Designing a minibinder for a DUF4325 protein

The target is a DUF4325 domain-containing protein from Pseudomonadota.

Target sequence: MHIFIKDLVGANALTMTDGQKVFDAIHPNLKRDEAVILDFEGVNIFATPFFNAAVGRLLSDLSSDVLRDRLIFRNLSPLGSSVLRRVIENAKEYYGSTAAGRKIVDDAIADPHSHR

Starting binder: PISYEDIESYIKSVVPVLNKENLDGKRELLEKFIKAITDEALFIYKTKGAKGLEFYLKNEFRPSFKEFLAQVQ

In silico complex, binder last:
């Protein structure tokens, strides 16, 4: 599955509502252990509420291993990668707060773009 | 109890202190950002209470605002 964020929510990905649209589009595929690519080409501005709802909330019922292995980010700027890393780290505290949870976030972020 | 208006008022009071840059062409976008943050903060307050809201304002709001500014400059 390859989702262009701009096509789904527009060039300004700011809100929980927009994040919810992305969550609803990808969560079923991730539940089935299917790979998903989120492509940020043409997205000018993004904010934490969007990422919290779209990605952070996946940790409420999916493991960090699923996100690391199945959720792929394309055309995400270095700033966007930094925002995403903080979002995932905070989501682990929000939905479940253990030392193991923090390690999983760190592992997922440590290999953000292999560009095979 | 903490309301949407209480959170919005706090955020709006801090924005001028944190932002020294010219945003004249971007006021609509700033207002959309403030609304998005306020809605999320309220959601967190309703689901995690005052402790969750305090965590959000300390650890997510300020970095989020700085990242927003970096994107609109």
């Amino acid at each position: 599955m390859h989702i262009f964020i701009k096509d789904l929510v527009g060039a300004n990905a700011l809100t929980m509502t927009d994040g919810q649209k992305v969550f609803d589009a990808i969560h079923p595929n991730l539940k089935r252990d299917e790979a998903v690519i989120l492509d940020f080409e043409g997205v000018n501005i993004f904010a934490t509420p969007f990422f919290n709802a779209a990605v952070g909330r996946l940790l409420s019922d999916l493991s960090s291993d699923v996100l690391r292995d199945r959720l792929i980010f394309r055309n995400l700027s270095p700033l966007g990668s930094s925002v995403l890393r903080r979002v995932i780290e905070n989501a682990k505290e929000y939905y479940g707060s253990t030392a193991a949870g923090r390690k999983i976030v760190d592992d997922a972020i440590a290999d953000p773009h292999s560009h095979r | 109890p903490i309301s949407y208006e209480d959170i919005e008022s706090y955020i709006k009071s801090v924005v001028p202190v944190l932002n020294k840059e010219n945003l004249d062409g971007k006021r609509e976008l700033l207002e959309k950002f403030i609304k998005a943050i306020t809605d999320e903060a309220l959601f967190i307050y309703k689901t995690k209470g005052a402790k969750g809201l305090e965590f959000y304002l300390k650890n997510e709001f300020r970095p989020s605002f700085k990242e927003f500014l970096a994107q609109v400059q």

All structures and binding effects here are computed predictions, with nothing measured experimentally.

What does L29→I + K48→R + P63→Q do to the starting binder, where these residues rest against the target's I45, Y94 and R86, respectively? The modelled interaction gets stronger, and this design becomes the parent, the basis for further mutations. All three keep their partners, while I29 also reaches target N12 and R48 hydrogen-bonds to Y94. These gains may outweigh the loss of binder E60's hydrogen bond to target N52.

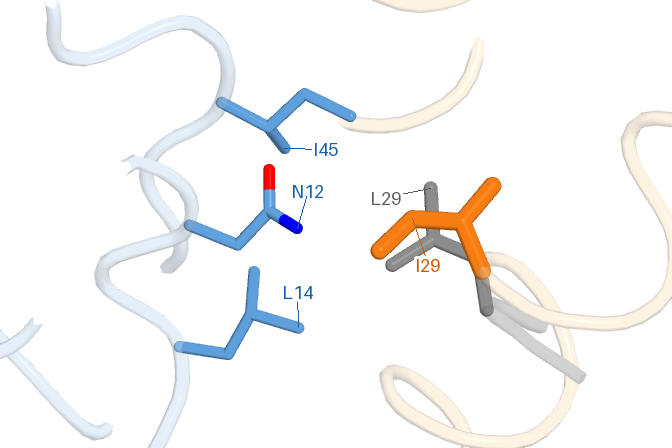
L29→I, with the old side chain gray, the new one orange and target residues N12, L14 and I45 blue. These views use one predicted model apiece and draw its polar contacts as dashes; the text counts only contacts that most of the models share.

Binder F33 and I37 touch target A47 and P49, and S64 hydrogen-bonds to target T48, so what comes of F33→Y + I37→L + S64→E? It is computed to be very unfavorable. The contacts persist, and E64 even adds a salt bridge to target R86, so they do not explain the loss. Glutamate may be costly to bury where serine fits.

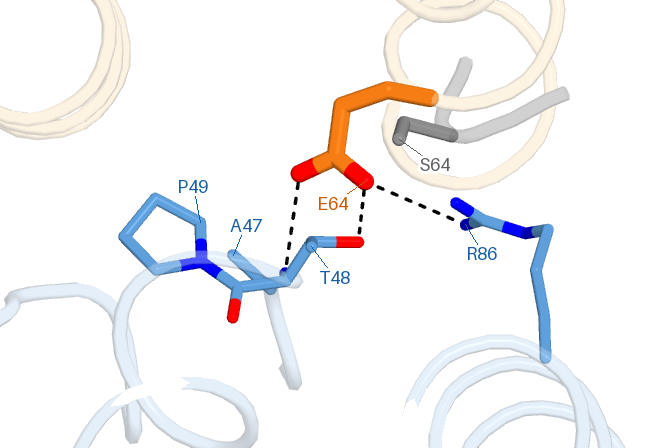
S64→E beside target A47, T48, P49 and R86.

How does I29→N + E40→H + A70→Q fare, given that I29 meets target N12 and I45, E40 hydrogen-bonds to target N52, and A70 grazes target L79? It scores about level with the parent, which stays. N29 loses N12 and H40 touches N52 without the hydrogen bond, but Q70 settles against L79, perhaps compensating.

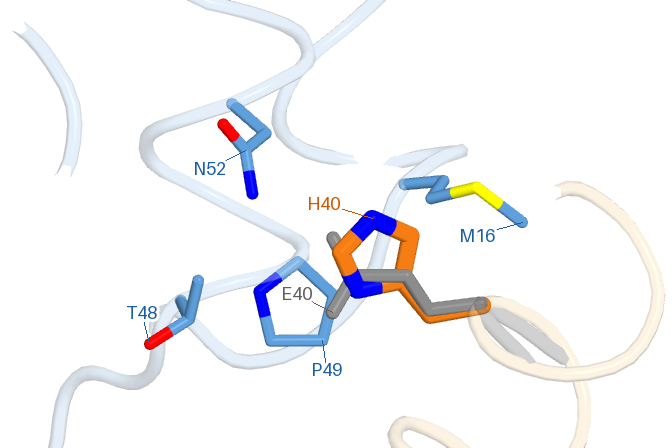
E40→H near target M16, P49 and N52, with the old binder laid onto the new pose.

What about K32→Q + A36→V + D39→H, where A36 sits against target L14 and T15, and the other two brush target L14 and M16? This is expected to hurt badly. Q32 leans on L14 and V36 reaches target P49, but binder I29 loses target N12. Branched valine may need more room than this spot offers.

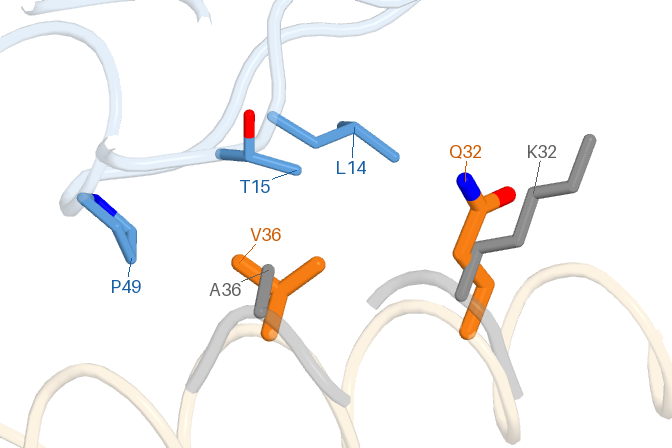
A36→V and K32→Q with target L14, T15 and P49.

Binder E60 hydrogen-bonds to target N90, E67 forms a salt bridge with target R86, and Q71 hydrogen-bonds to the target's F46 backbone. What follows from E60→D + E67→N + Q71→N? The modelled interaction gets much weaker. D60 keeps its bond, but neutral N67 loses the salt bridge, and N71 touches only target I45. Lost charge and reach are the likely causes.

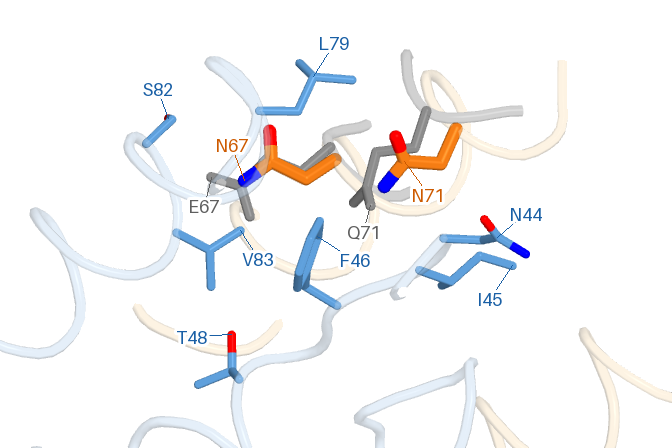
Q71→N and E67→N among target I45, F46, L79 and V83.

With I29 and F68 both on target I45, and Q63 against target R86, how does I29→Y + Q63→E + F68→I compare? It is inferior by the score. Each position keeps its partners, leaving the cause unclear, and E63 makes no salt bridge with R86 despite their opposite charges.

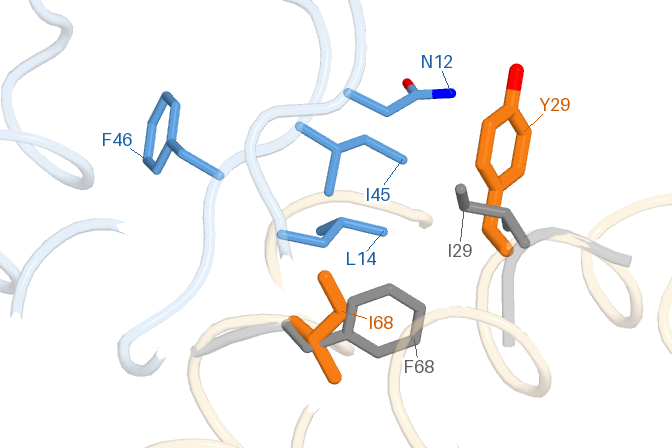
I29→Y and F68→I around target N12, I45 and F46.

What happens with A36→I + F43→D + E67→V, which replaces the alanine on target L14 and T15, the ring on target M16 and the acid paired with target R86? The change is computed to be unfavorable. I36 reaches target P49 and D43 forms a salt bridge with target R57, but the R86 bridge disappears and binder I29 loses its contacts. Bulk at 36 may be nudging the helix away.

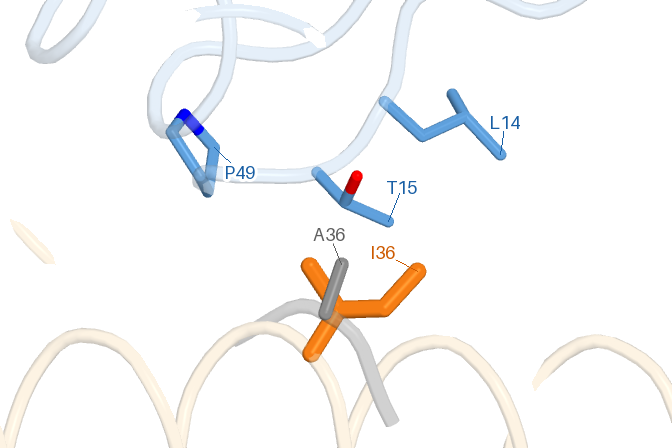
A36→I facing target L14, T15 and P49.

Binder I29 touches target N12 and I45, I37 lies on target P49, and E60 bonds to target N90. Where does I29→V + I37→Y + E60→S land? Far below the parent by the score. Y37 gains hydrogen bonds to target T48, but V29 loses N12, S60 has no steady partner and binder F68 leaves I45. The new bonds apparently cannot repay those losses.

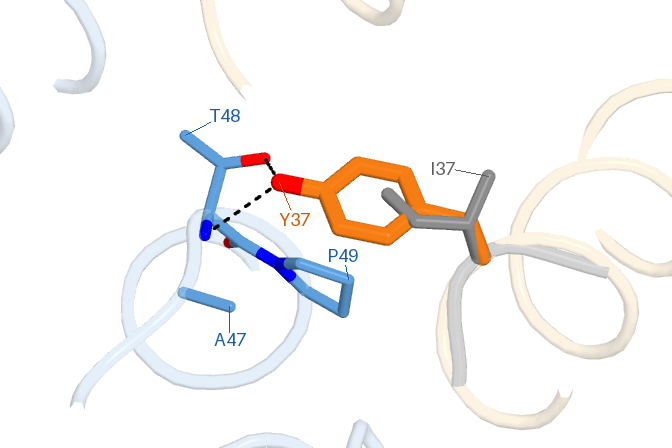
I37→Y next to target A47, T48 and P49.

What is the effect of A36→L + D39→I + E40→A, along the stretch that faces target L14, T15 and M16 and hydrogen-bonds to target N52? It is expected to hurt greatly. No reliable bound arrangement emerges, so crowding at 36 and the loss of E40's bond are only plausible guesses.

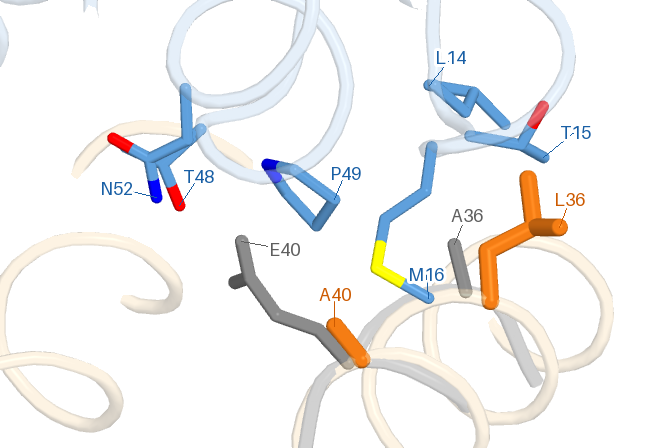
E40→A and A36→L laid onto the earlier design's pose, near target L14, T15, M16 and N52.

How about E67→K + A70→M + Q71→V, where E67 pairs with target R86, A70 skims target L79 and Q71 bonds to the target's F46 backbone? The modelled interaction weakens sharply. K67 hydrogen-bonds to target S82 and M70 rests on L79, but the salt bridge and backbone bond are gone. Lysine probably suits the positive R86 poorly, and valine's side chain cannot hydrogen-bond.

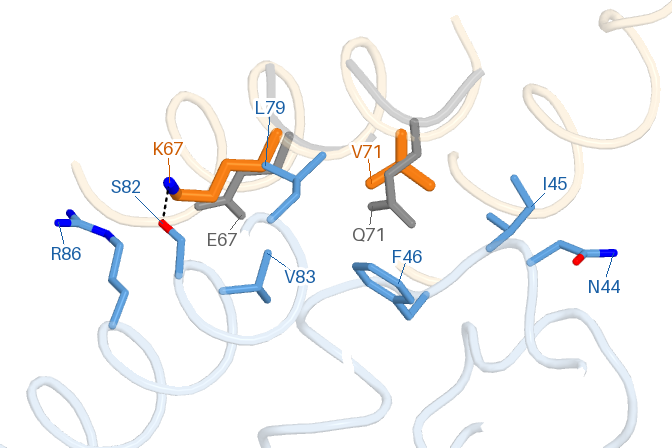
Q71→V and E67→K with target F46, L79, S82 and R86.

Binder K32 lightly meets target L14, while I37 and F43 cover target P49 and M16. What does K32→H + I37→E + F43→L bring? The computed effect is roughly neutral, and the parent is kept. Each replacement retains its predecessor's contact, suggesting some tolerance at these positions.

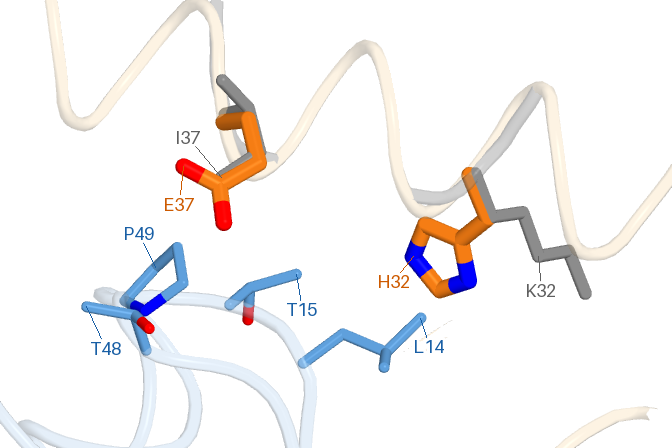
I37→E and K32→H near target L14, T15 and P49.

What results from I29→F + D39→Y + E40→Y, with I29 on target N12 and I45, D39 at the edge of target M16, and E40 bonded to target N52? The design is computed to be unfavorable. Y40 keeps a bond to N52, Y39 remains peripheral and F29 loses N12. The rings seem to add bulk without a better fit.

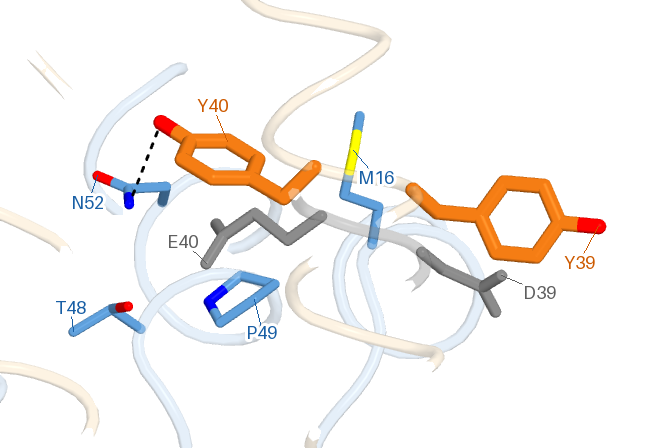
E40→Y and D39→Y beside target M16, P49 and N52.

And A36→N + D39→S + F68→L, where A36 nestles against target L14 and T15, D39 grazes target M16, and F68 lies on target I45? It is far inferior by the score. The binder's placement is too uncertain to read contacts, though the result fits a shortage of space at 36.

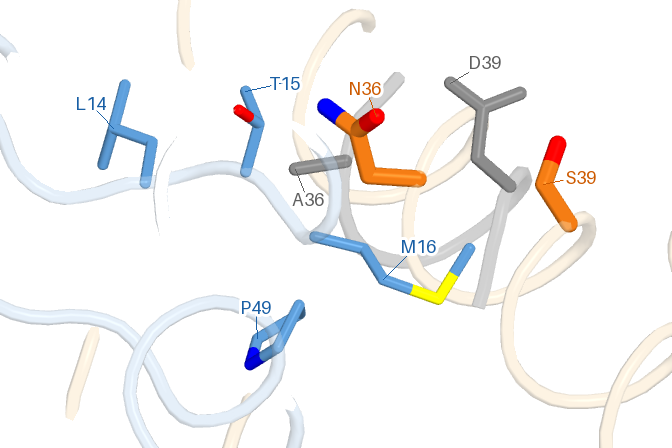
A36→N and D39→S with target L14, T15 and M16.

Binder E67 touches target V83 and pairs with target R86, whereas loop residue E21 and helix residue L69 have no steady target contact. What does E21→G + E67→D + L69→I do? It is expected to help, and this design becomes the parent. D67 keeps both contacts, while G21 and I69 still have no steady partner. The shorter acid may fit better, or the other mutations may act through the binder's fold; the contacts do not say which.

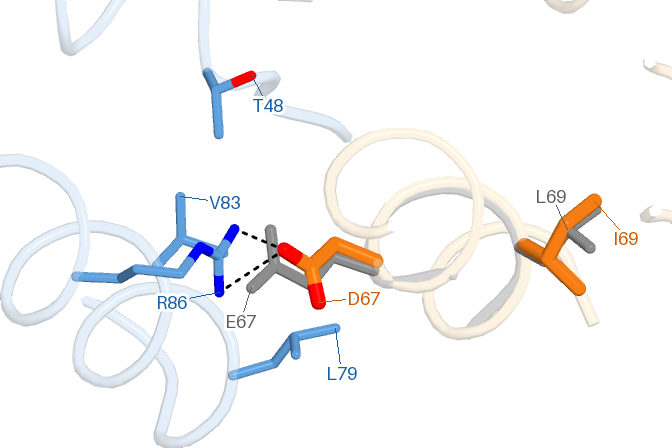
E67→D and L69→I with target L79, V83 and R86.

How does this parent take E40→S + R48→I + F68→W, when E40 bonds to target N52, and R48 and F68 lean on target Y94 and I45? The modelled interaction gets much weaker, with no dependable placement of the binder. Serine may be too short to reach N52, or tryptophan too large beside I45.

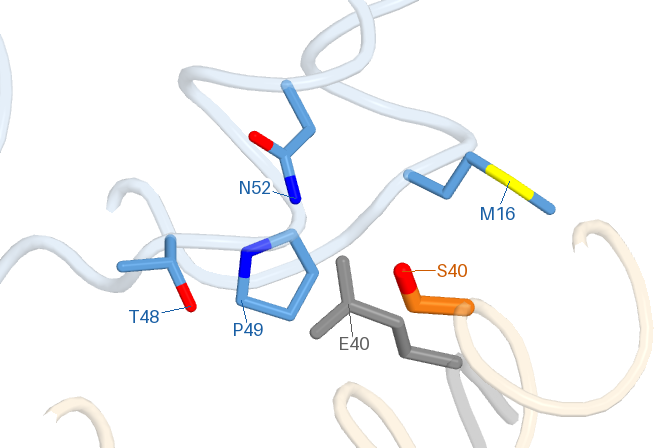
E40→S near target M16, P49 and N52.

What of I29→T + A36→G + Q71→R, which alters the contacts with target N12 and I45, with target L14 and T15, and with the target's F46 backbone? It is computed to be highly unfavorable, and the complex cannot be modelled with confidence. Glycine may loosen the helix as well as removing alanine's methyl group, and arginine may not reproduce glutamine's bond.

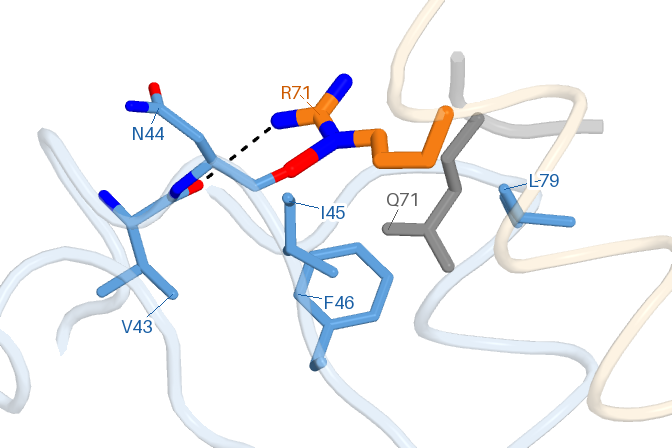
Q71→R among target N44, I45, F46 and L79.

Binder F33 and F68 cover target A47 and I45, and Q71 bonds to the target's F46 backbone. How does F33→L + F68→A + Q71→K turn out? It is expected to hurt considerably. L33 and A68 hardly reach the target, and K71 bonds to the backbone of target N44 instead. Lost hydrophobic contact is a likely contributor.

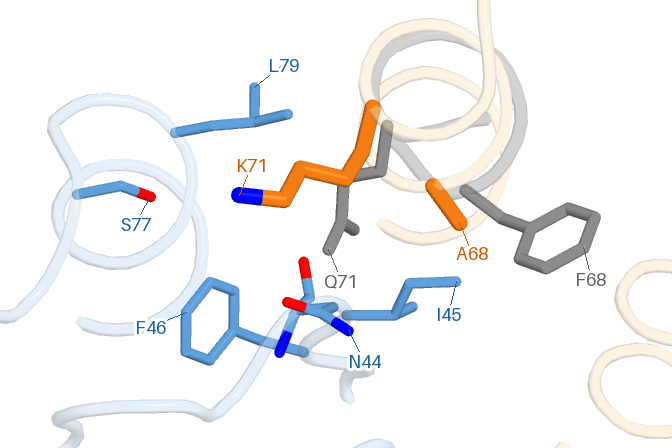
Q71→K and F68→A beside target N44, I45, F46 and L79.

The best design overall carries L29→I + K48→R + P63→Q together with E21→G + E67→D + L69→I: PISYEDIESYIKSVVPVLNKGNLDGKREILEKFIKAITDEALFIYKTRGAKGLEFYLKNEFRQSFKDFIAQVQ

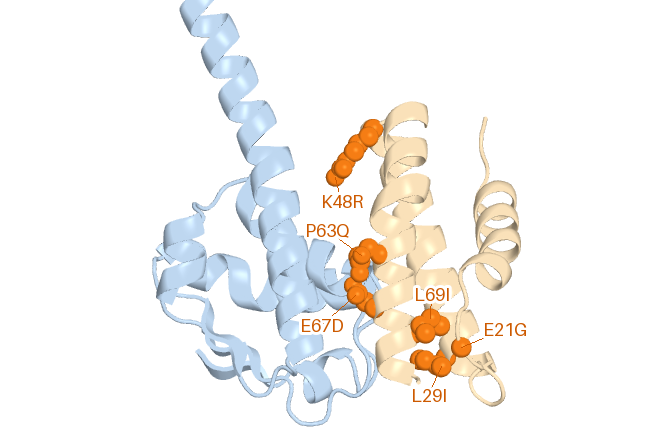
The final complex, with the target pale blue, the binder pale orange and side chains that differ from the start as orange spheres.

What does this target want from a binder? The predictions favor a hydrophobic face spanning two helices: I29 and F68 on target I45, F33 on target A47, and a small alanine at 36 against target L14 and T15. Binder positions 37 and 43, on target P49 and M16, appear more tolerant, and the best design has R48 on target Y94 and Q63 on target R86.

The favored polar anchors are an acid at 67 for target R86, glutamine at 71 for the target's F46 backbone, serine at 64 for target T48 and a polar residue at 40 long enough to reach target N52. The predictions argue against larger residues or glycine at 36, removing the charge at 67, and shrinking the rings at 33 and 68. Extra hydrogen bonds alone do not ensure a better predicted fit. Because every design combines mutations, each preference remains an inference.